# Side-Chain Swaps in a Nanobody Against a STAS Domain Protein

The target is a bacterial STAS domain-containing protein.

Target sequence: MENKNFTLNFKTSGTVTIVEFSGYLAAGVTERLVPEVESRLVQGCRNFLFDFRGVTMLESAAVAGILSTTEKIVDERQGYLAFCNLNDVSQRVLEMVGVFLYAGCFDTAEEAIAEMTD

Starting nanobody, numbered sequentially along the chain: DVQLQESGGGLVQAGGSLRLSCAASGSISSFNVMGWWRQAPGKEREFVARILGGRIRELADSVKGRFTISIDSAENTLALQMNRLKPEDTAVYYCFARGGGSYWGQGTQVTVSS

All structures and binding effects described here are computed, not measured.

## Step 1. R50Y

The first swap puts tyrosine in place of Arg50, in the binder's CDR2. The arginine rests against target Phe100 and hydrogen-bonds to its backbone.

With this swap, the binder is predicted to bind far less strongly. No reliable bound structure emerges, so the new contacts are unknown. A rigid ring may be unable to reproduce the reach and bonding geometry of arginine. The starting design remains the baseline, the best design so far.

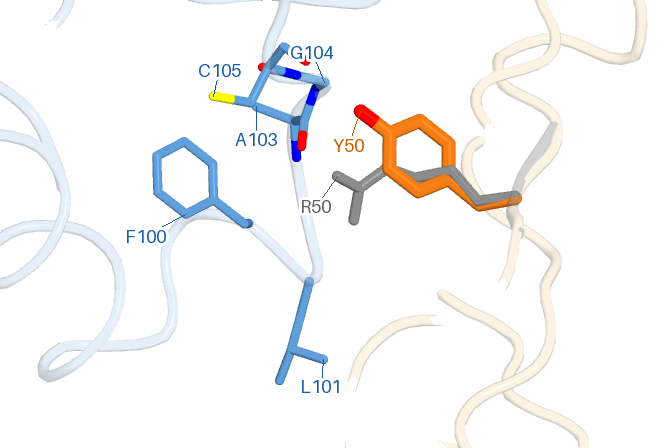
R50Y laid onto the starting pose, with the old side chain gray, the new one orange, and target Phe100, Leu101, Ala103, Gly104 and Cys105 blue. The close-ups each come from a single predicted structure, whose polar contacts are dashed; the text follows the consensus of the predictions, so the two can differ.

## Step 2. R98Y

Binder Arg98, in CDR3, forms a salt bridge with target Asp75 and lies against target Tyr102, to which it also hydrogen-bonds.

Predicted affinity for R98Y shows an improvement over the baseline. The tyrosine touches target Val74, Asp75 and Tyr102 and hydrogen-bonds to Asp75, while binder Asn32 gains a hydrogen bond to target Gln78. The ring probably covers this helical surface better while still giving the aspartate a polar partner. The swap is carried forward.

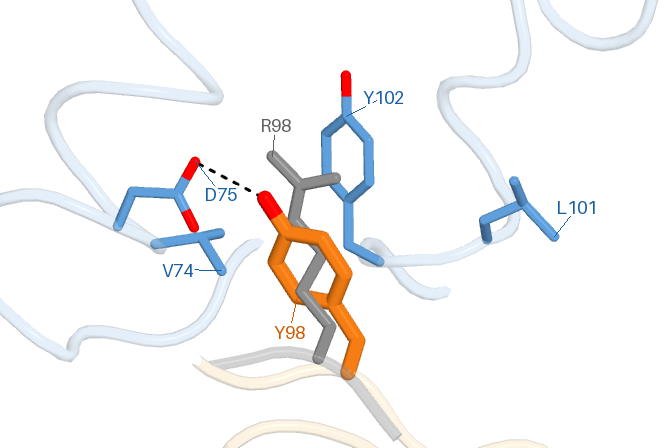
R98Y beside target Val74, Asp75, Leu101 and Tyr102.

## Step 3. G53F

Gly53, in the binder's CDR2, only grazes target Tyr80. Phenylalanine puts a large ring where there was no side chain.

Carrying G53F, the binder is greatly impaired in predicted binding, and it cannot be placed on the target with confidence. There may be no room for the ring, or the loop may need a backbone shape that favors glycine. Gly53 stays.

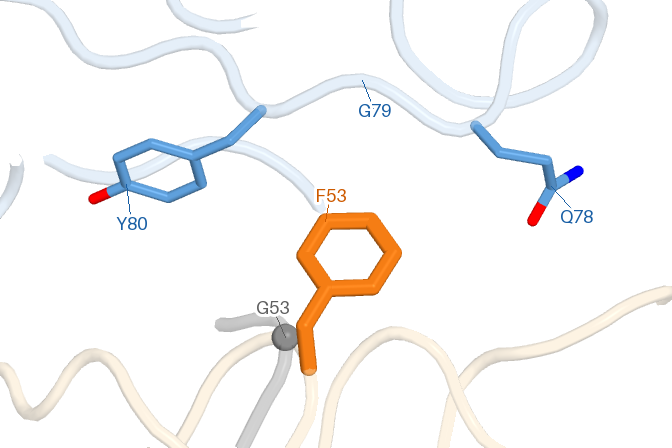
G53F near target Gln78, Gly79 and Tyr80.

## Step 4. Y98F

Binder Tyr98 lies against target Val74, Asp75 and Tyr102 and hydrogen-bonds to Asp75. Phenylalanine removes only its hydroxyl.

The computed effect is a looser hold on the target. The ring keeps its neighbors, but the bond to Asp75 disappears, as does the one from binder Asn32 to target Gln78. This suggests that the hydroxyl supplies part of tyrosine's advantage. The baseline keeps Tyr98.

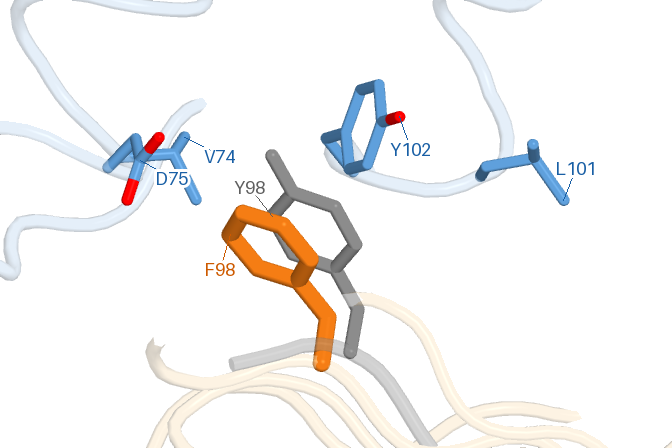
Y98F with target Val74, Asp75, Leu101 and Tyr102.

## Step 5. Y98M

Flexible methionine now replaces binder Tyr98, removing both the ring that meets target Val74 and Tyr102 and the hydroxyl that bonds to Asp75.

The Y98M variant is predicted to engage the target far less strongly than the baseline does. It yields no trustworthy pose, but the series suggests that a flat ring and a hydrogen-bond donor each contribute here. The swap is dropped.

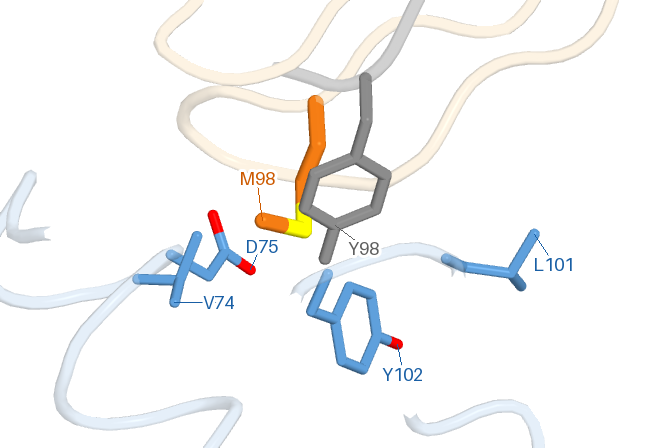
Y98M alongside target Val74, Asp75, Leu101 and Tyr102.

## Step 6. N32H

Asn32, in the binder's CDR1, touches target Val74 and hydrogen-bonds to its backbone and to Gln78.

If histidine takes its place, the binder is expected to bind more strongly. His32 lies along target Gln78, Gly79 and Tyr80 and bonds to the Gly79 backbone. Its ring plausibly offers a broader surface while remaining a hydrogen-bond partner.

Other binder residues adjust too. Leu52 meets target Tyr80, Arg55 hydrogen-bonds to target Asn47, and the Arg57 backbone bonds to target Glu115, although Tyr98 leaves target Val74. N32H joins R98Y in the baseline.

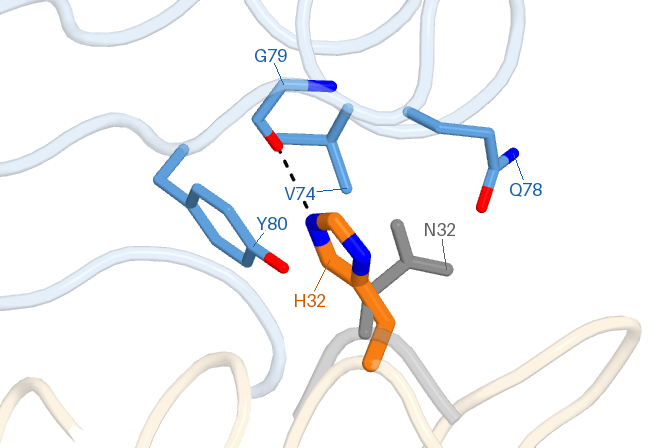
N32H beside target Val74, Gln78, Gly79 and Tyr80.

## Step 7. R57I

Binder Arg57, in CDR2, hydrogen-bonds to target Glu115 through its backbone. Isoleucine makes the side chain branched and nonpolar.

Predicted affinity for R57I shows a large decline from the baseline. Ile57 loses the bond and only brushes target Phe106 and Glu115. Binder His32 and Leu52 gain contact with target Val74 and Ala103, respectively, but Leu52 leaves target Tyr80, Arg50 no longer rests on target Phe100, and Arg55 loses a salt bridge to target Asp118. Branching close to the backbone may disturb how the whole loop sits. Arg57 stays.

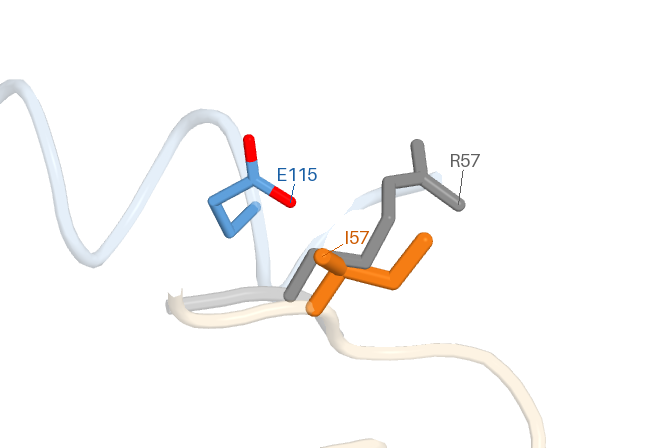
R57I with target Glu115.

## Step 8. R57K

Lysine preserves the positive charge of binder Arg57, whose backbone bonds to target Glu115, but trades its flat guanidinium group for an amine.

Carrying R57K, the binder is impaired in predicted binding. The backbone bond survives, so the contacts do not explain the decline. Positive charge alone appears insufficient, and the baseline is unchanged.

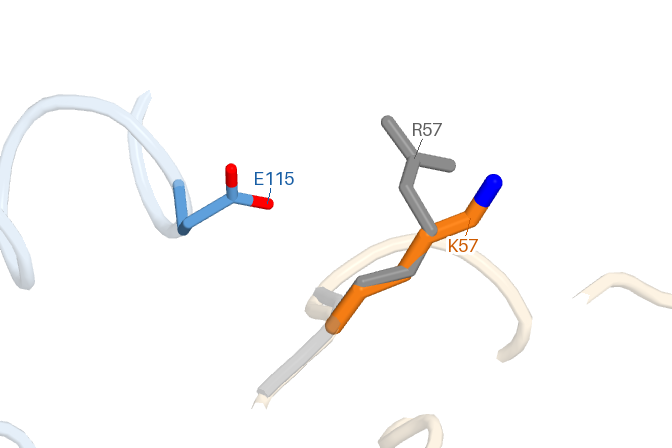
R57K beside target Glu115.

## Step 9. E58N

Glu58, in the binder's CDR2, runs along the target strand of Gly104, Cys105 and Phe106 and hydrogen-bonds to the Cys105 backbone. Asparagine is shorter and uncharged.

The modelled effect is a far tighter hold. Asn58 retains the backbone bond and the contact with Cys105 and Phe106, giving up Gly104. An amide can both donate and accept hydrogen bonds, which suits an exposed strand backbone. Removing a negative charge may also ease repulsion from target Asp107, Glu111 and Glu115. E58N enters the baseline alongside N32H and R98Y.

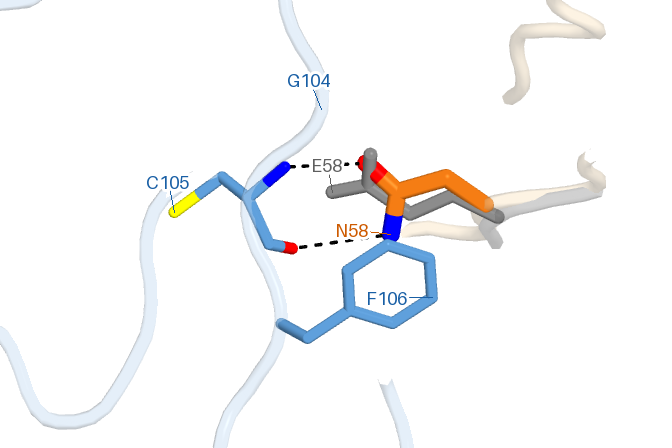
E58N against target Gly104, Cys105 and Phe106.

## Step 10. N58P

Proline replaces binder Asn58, which touches target Cys105 and Phe106 and bonds to the Cys105 backbone.

The N58P variant is predicted to engage the target far less strongly than the baseline does. The binder shifts, and Pro58 meets target Glu115 instead of the strand. Binder Arg50, Arg55 and Arg57 find new partners, but existing contacts break, including His32 with target Tyr80 and Arg55 with target Asn47. Proline constrains the backbone and cannot donate a hydrogen bond, which likely undoes the attachment to the strand. Asn58 stays.

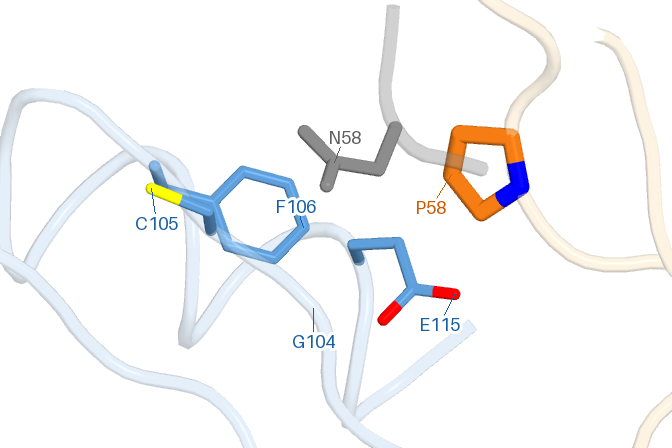
N58P with target Gly104, Cys105, Phe106 and Glu115.

## Step 11. R57D

In the current baseline, binder Arg57 forms a salt bridge with target Glu115 in addition to its backbone bond. Aspartate reverses its charge.

With this swap, the binder is expected to bind less strongly. The backbone bond persists, but a negative side chain now sits close to the glutamate. Repulsion in place of attraction is the likely cost, and the swap is set aside.

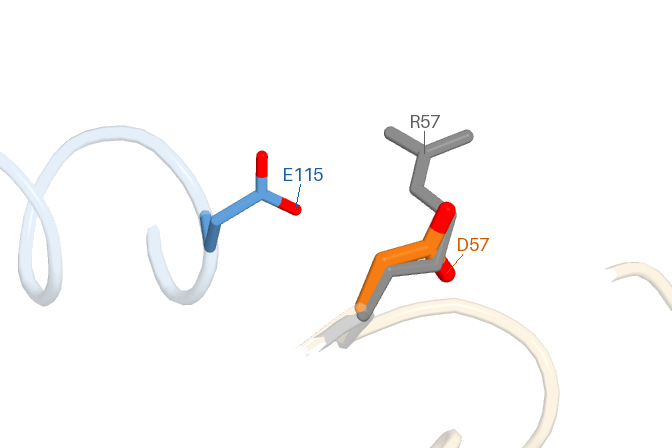
R57D near target Glu115.

## Step 12. L52N

Leu52, in the binder's CDR2, nestles against target Tyr80 and Ala103. Asparagine is roughly similar in shape but polar.

Predicted affinity for L52N falls far below the baseline. Asn52 still touches Tyr80 and bonds to the backbone of target Tyr102, but leaves Ala103. Binder His32 loses its packing against target Gly79 and Tyr80, and Arg55 its bond to target Asn47. Added contacts from binder Trp37 and Asn58 do not compensate, suggesting that this patch prefers a nonpolar partner. Leu52 is retained.

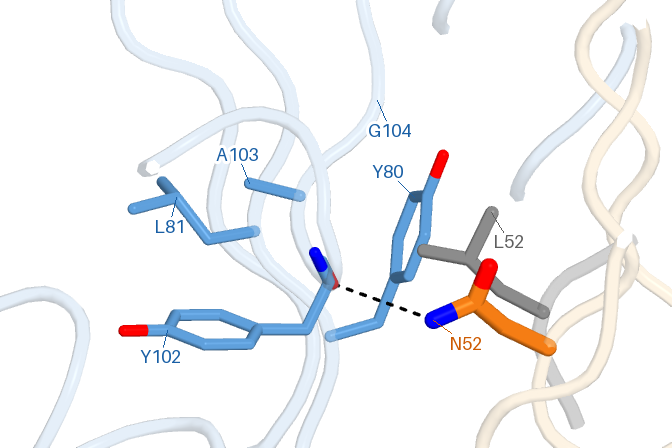
L52N among target Tyr80, Leu81, Tyr102, Ala103 and Gly104.

## Step 13. R57H

Histidine, shorter and mostly neutral, replaces binder Arg57, which meets target Glu115 through a salt bridge and a backbone bond.

Carrying R57H, the binder is about unchanged in predicted binding. His57 keeps the backbone bond and replaces the salt bridge with a hydrogen bond to Glu115. Given the lysine result, a suitably placed donor may matter more than charge. With no clear gain, Arg57 stays.

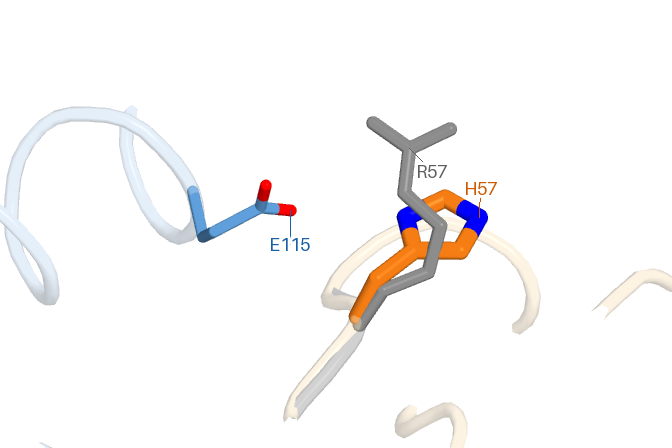
R57H alongside target Glu115.

## Step 14. N58T

Binder Asn58 bonds to the backbone of target Cys105 and rests against Cys105 and Phe106. Threonine is also neutral and polar, but shorter and branched near the backbone.

The computed effect is a far looser hold. Thr58 touches Cys105 but loses the bond and the Phe106 contact, and binder Ile56 parts from target Glu115. Neutrality alone is therefore not enough: the polar group apparently must reach the strand backbone. The baseline keeps Asn58.

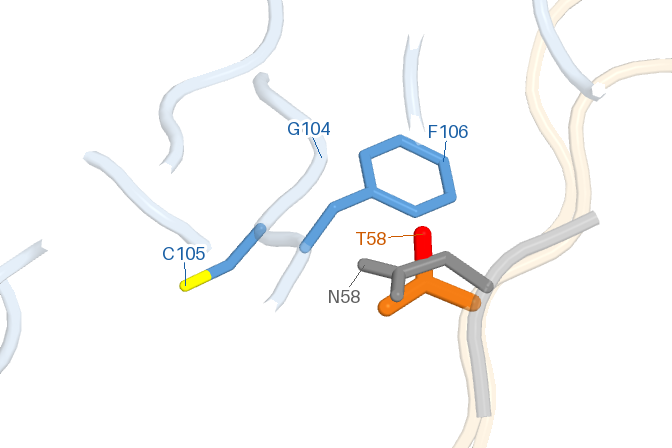
N58T beside target Gly104, Cys105 and Phe106.

## Step 15. F96W

Phe96, in the binder's CDR3, presses against target Leu101, as do binder framework residues Trp37 and Trp104. Tryptophan enlarges its ring.

The F96W variant is predicted to engage the target less strongly than the baseline does. Trp96 still touches Leu101, so the contacts give no clear reason, though the larger ring may crowd its aromatic neighbors. Phe96 stays.

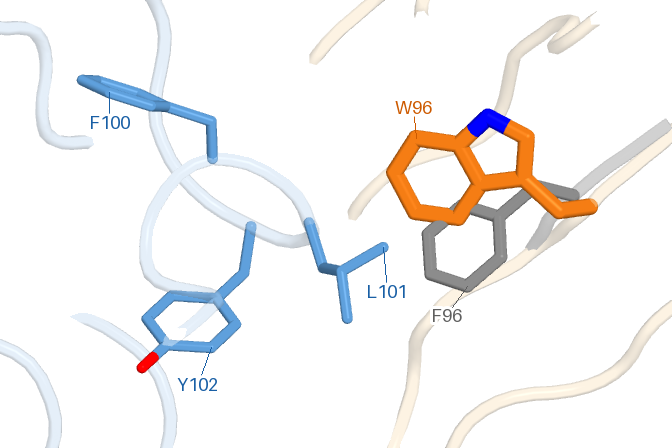
F96W with target Phe100, Leu101 and Tyr102.

## Step 16. H32S

Binder His32 now spans target Val74, Gln78, Gly79 and Tyr80 and bonds to the Gly79 backbone.

If serine replaces it, the binder is predicted to bind less strongly. Ser32 only skims Val74 and Tyr80 and loses the bond, although binder Asn58 gains contact with target Gly104. Serine is probably too small to cover this surface, and His32 is retained.

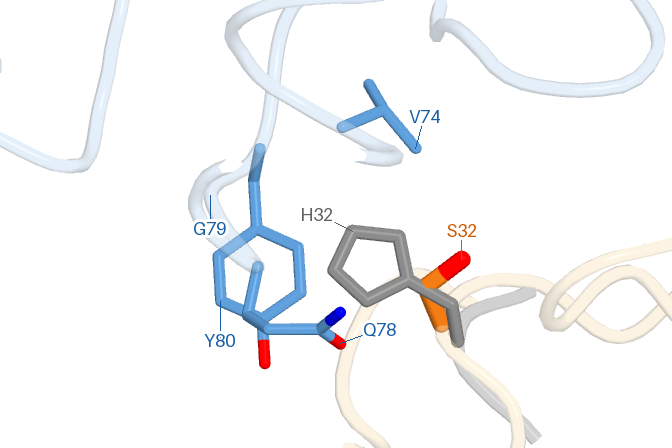
H32S near target Val74, Gln78, Gly79 and Tyr80.

## The resulting design

The best design carries N32H, E58N and R98Y. It is predicted to bind far better than the starting nanobody, and its interface is modelled with confidence.

Final sequence: DVQLQESGGGLVQAGGSLRLSCAASGSISSFHVMGWWRQAPGKEREFVARILGGRIRNLADSVKGRFTISIDSAENTLALQMNRLKPEDTAVYYCFAYGGGSYWGQGTQVTVSS

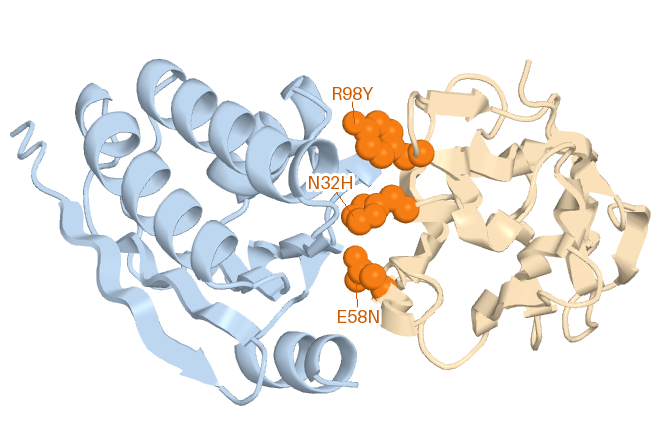
The final complex, with the target pale blue, the binder pale orange, and the side chains from N32H, E58N and R98Y as orange spheres.

## What this target wants from a binder

The predictions favor side chains that combine close packing with a well-placed hydrogen bond. On the binder, these are histidine at 32 for the target's Gly79 backbone, asparagine at 58 for its Cys105 backbone, tyrosine at 98 for its Asp75, and arginine at 50 for its Phe100 backbone.

Nonpolar contacts complete the modelled core. Binder Trp37, Phe96 and Trp104 gather around target Leu101, binder Val33 meets target Tyr102, and binder Leu52 and Ile56 cover target Tyr80. Of these positions, only 52 and 96 are varied here, and both favor the original residue. Along the target's acidic edge, Glu115 accepts arginine or histidine at binder position 57, while Asp107 and Glu111 pair with the untested binder Lys64.

The predictions disfavor acidic residues at binder positions 57 and 58, isoleucine or lysine at 57, and proline or threonine at 58. They also argue against tyrosine at 50, a polar amide at 52, added bulk at 53 or 96, a small side chain at 32, and the loss of the hydroxyl or ring at 98.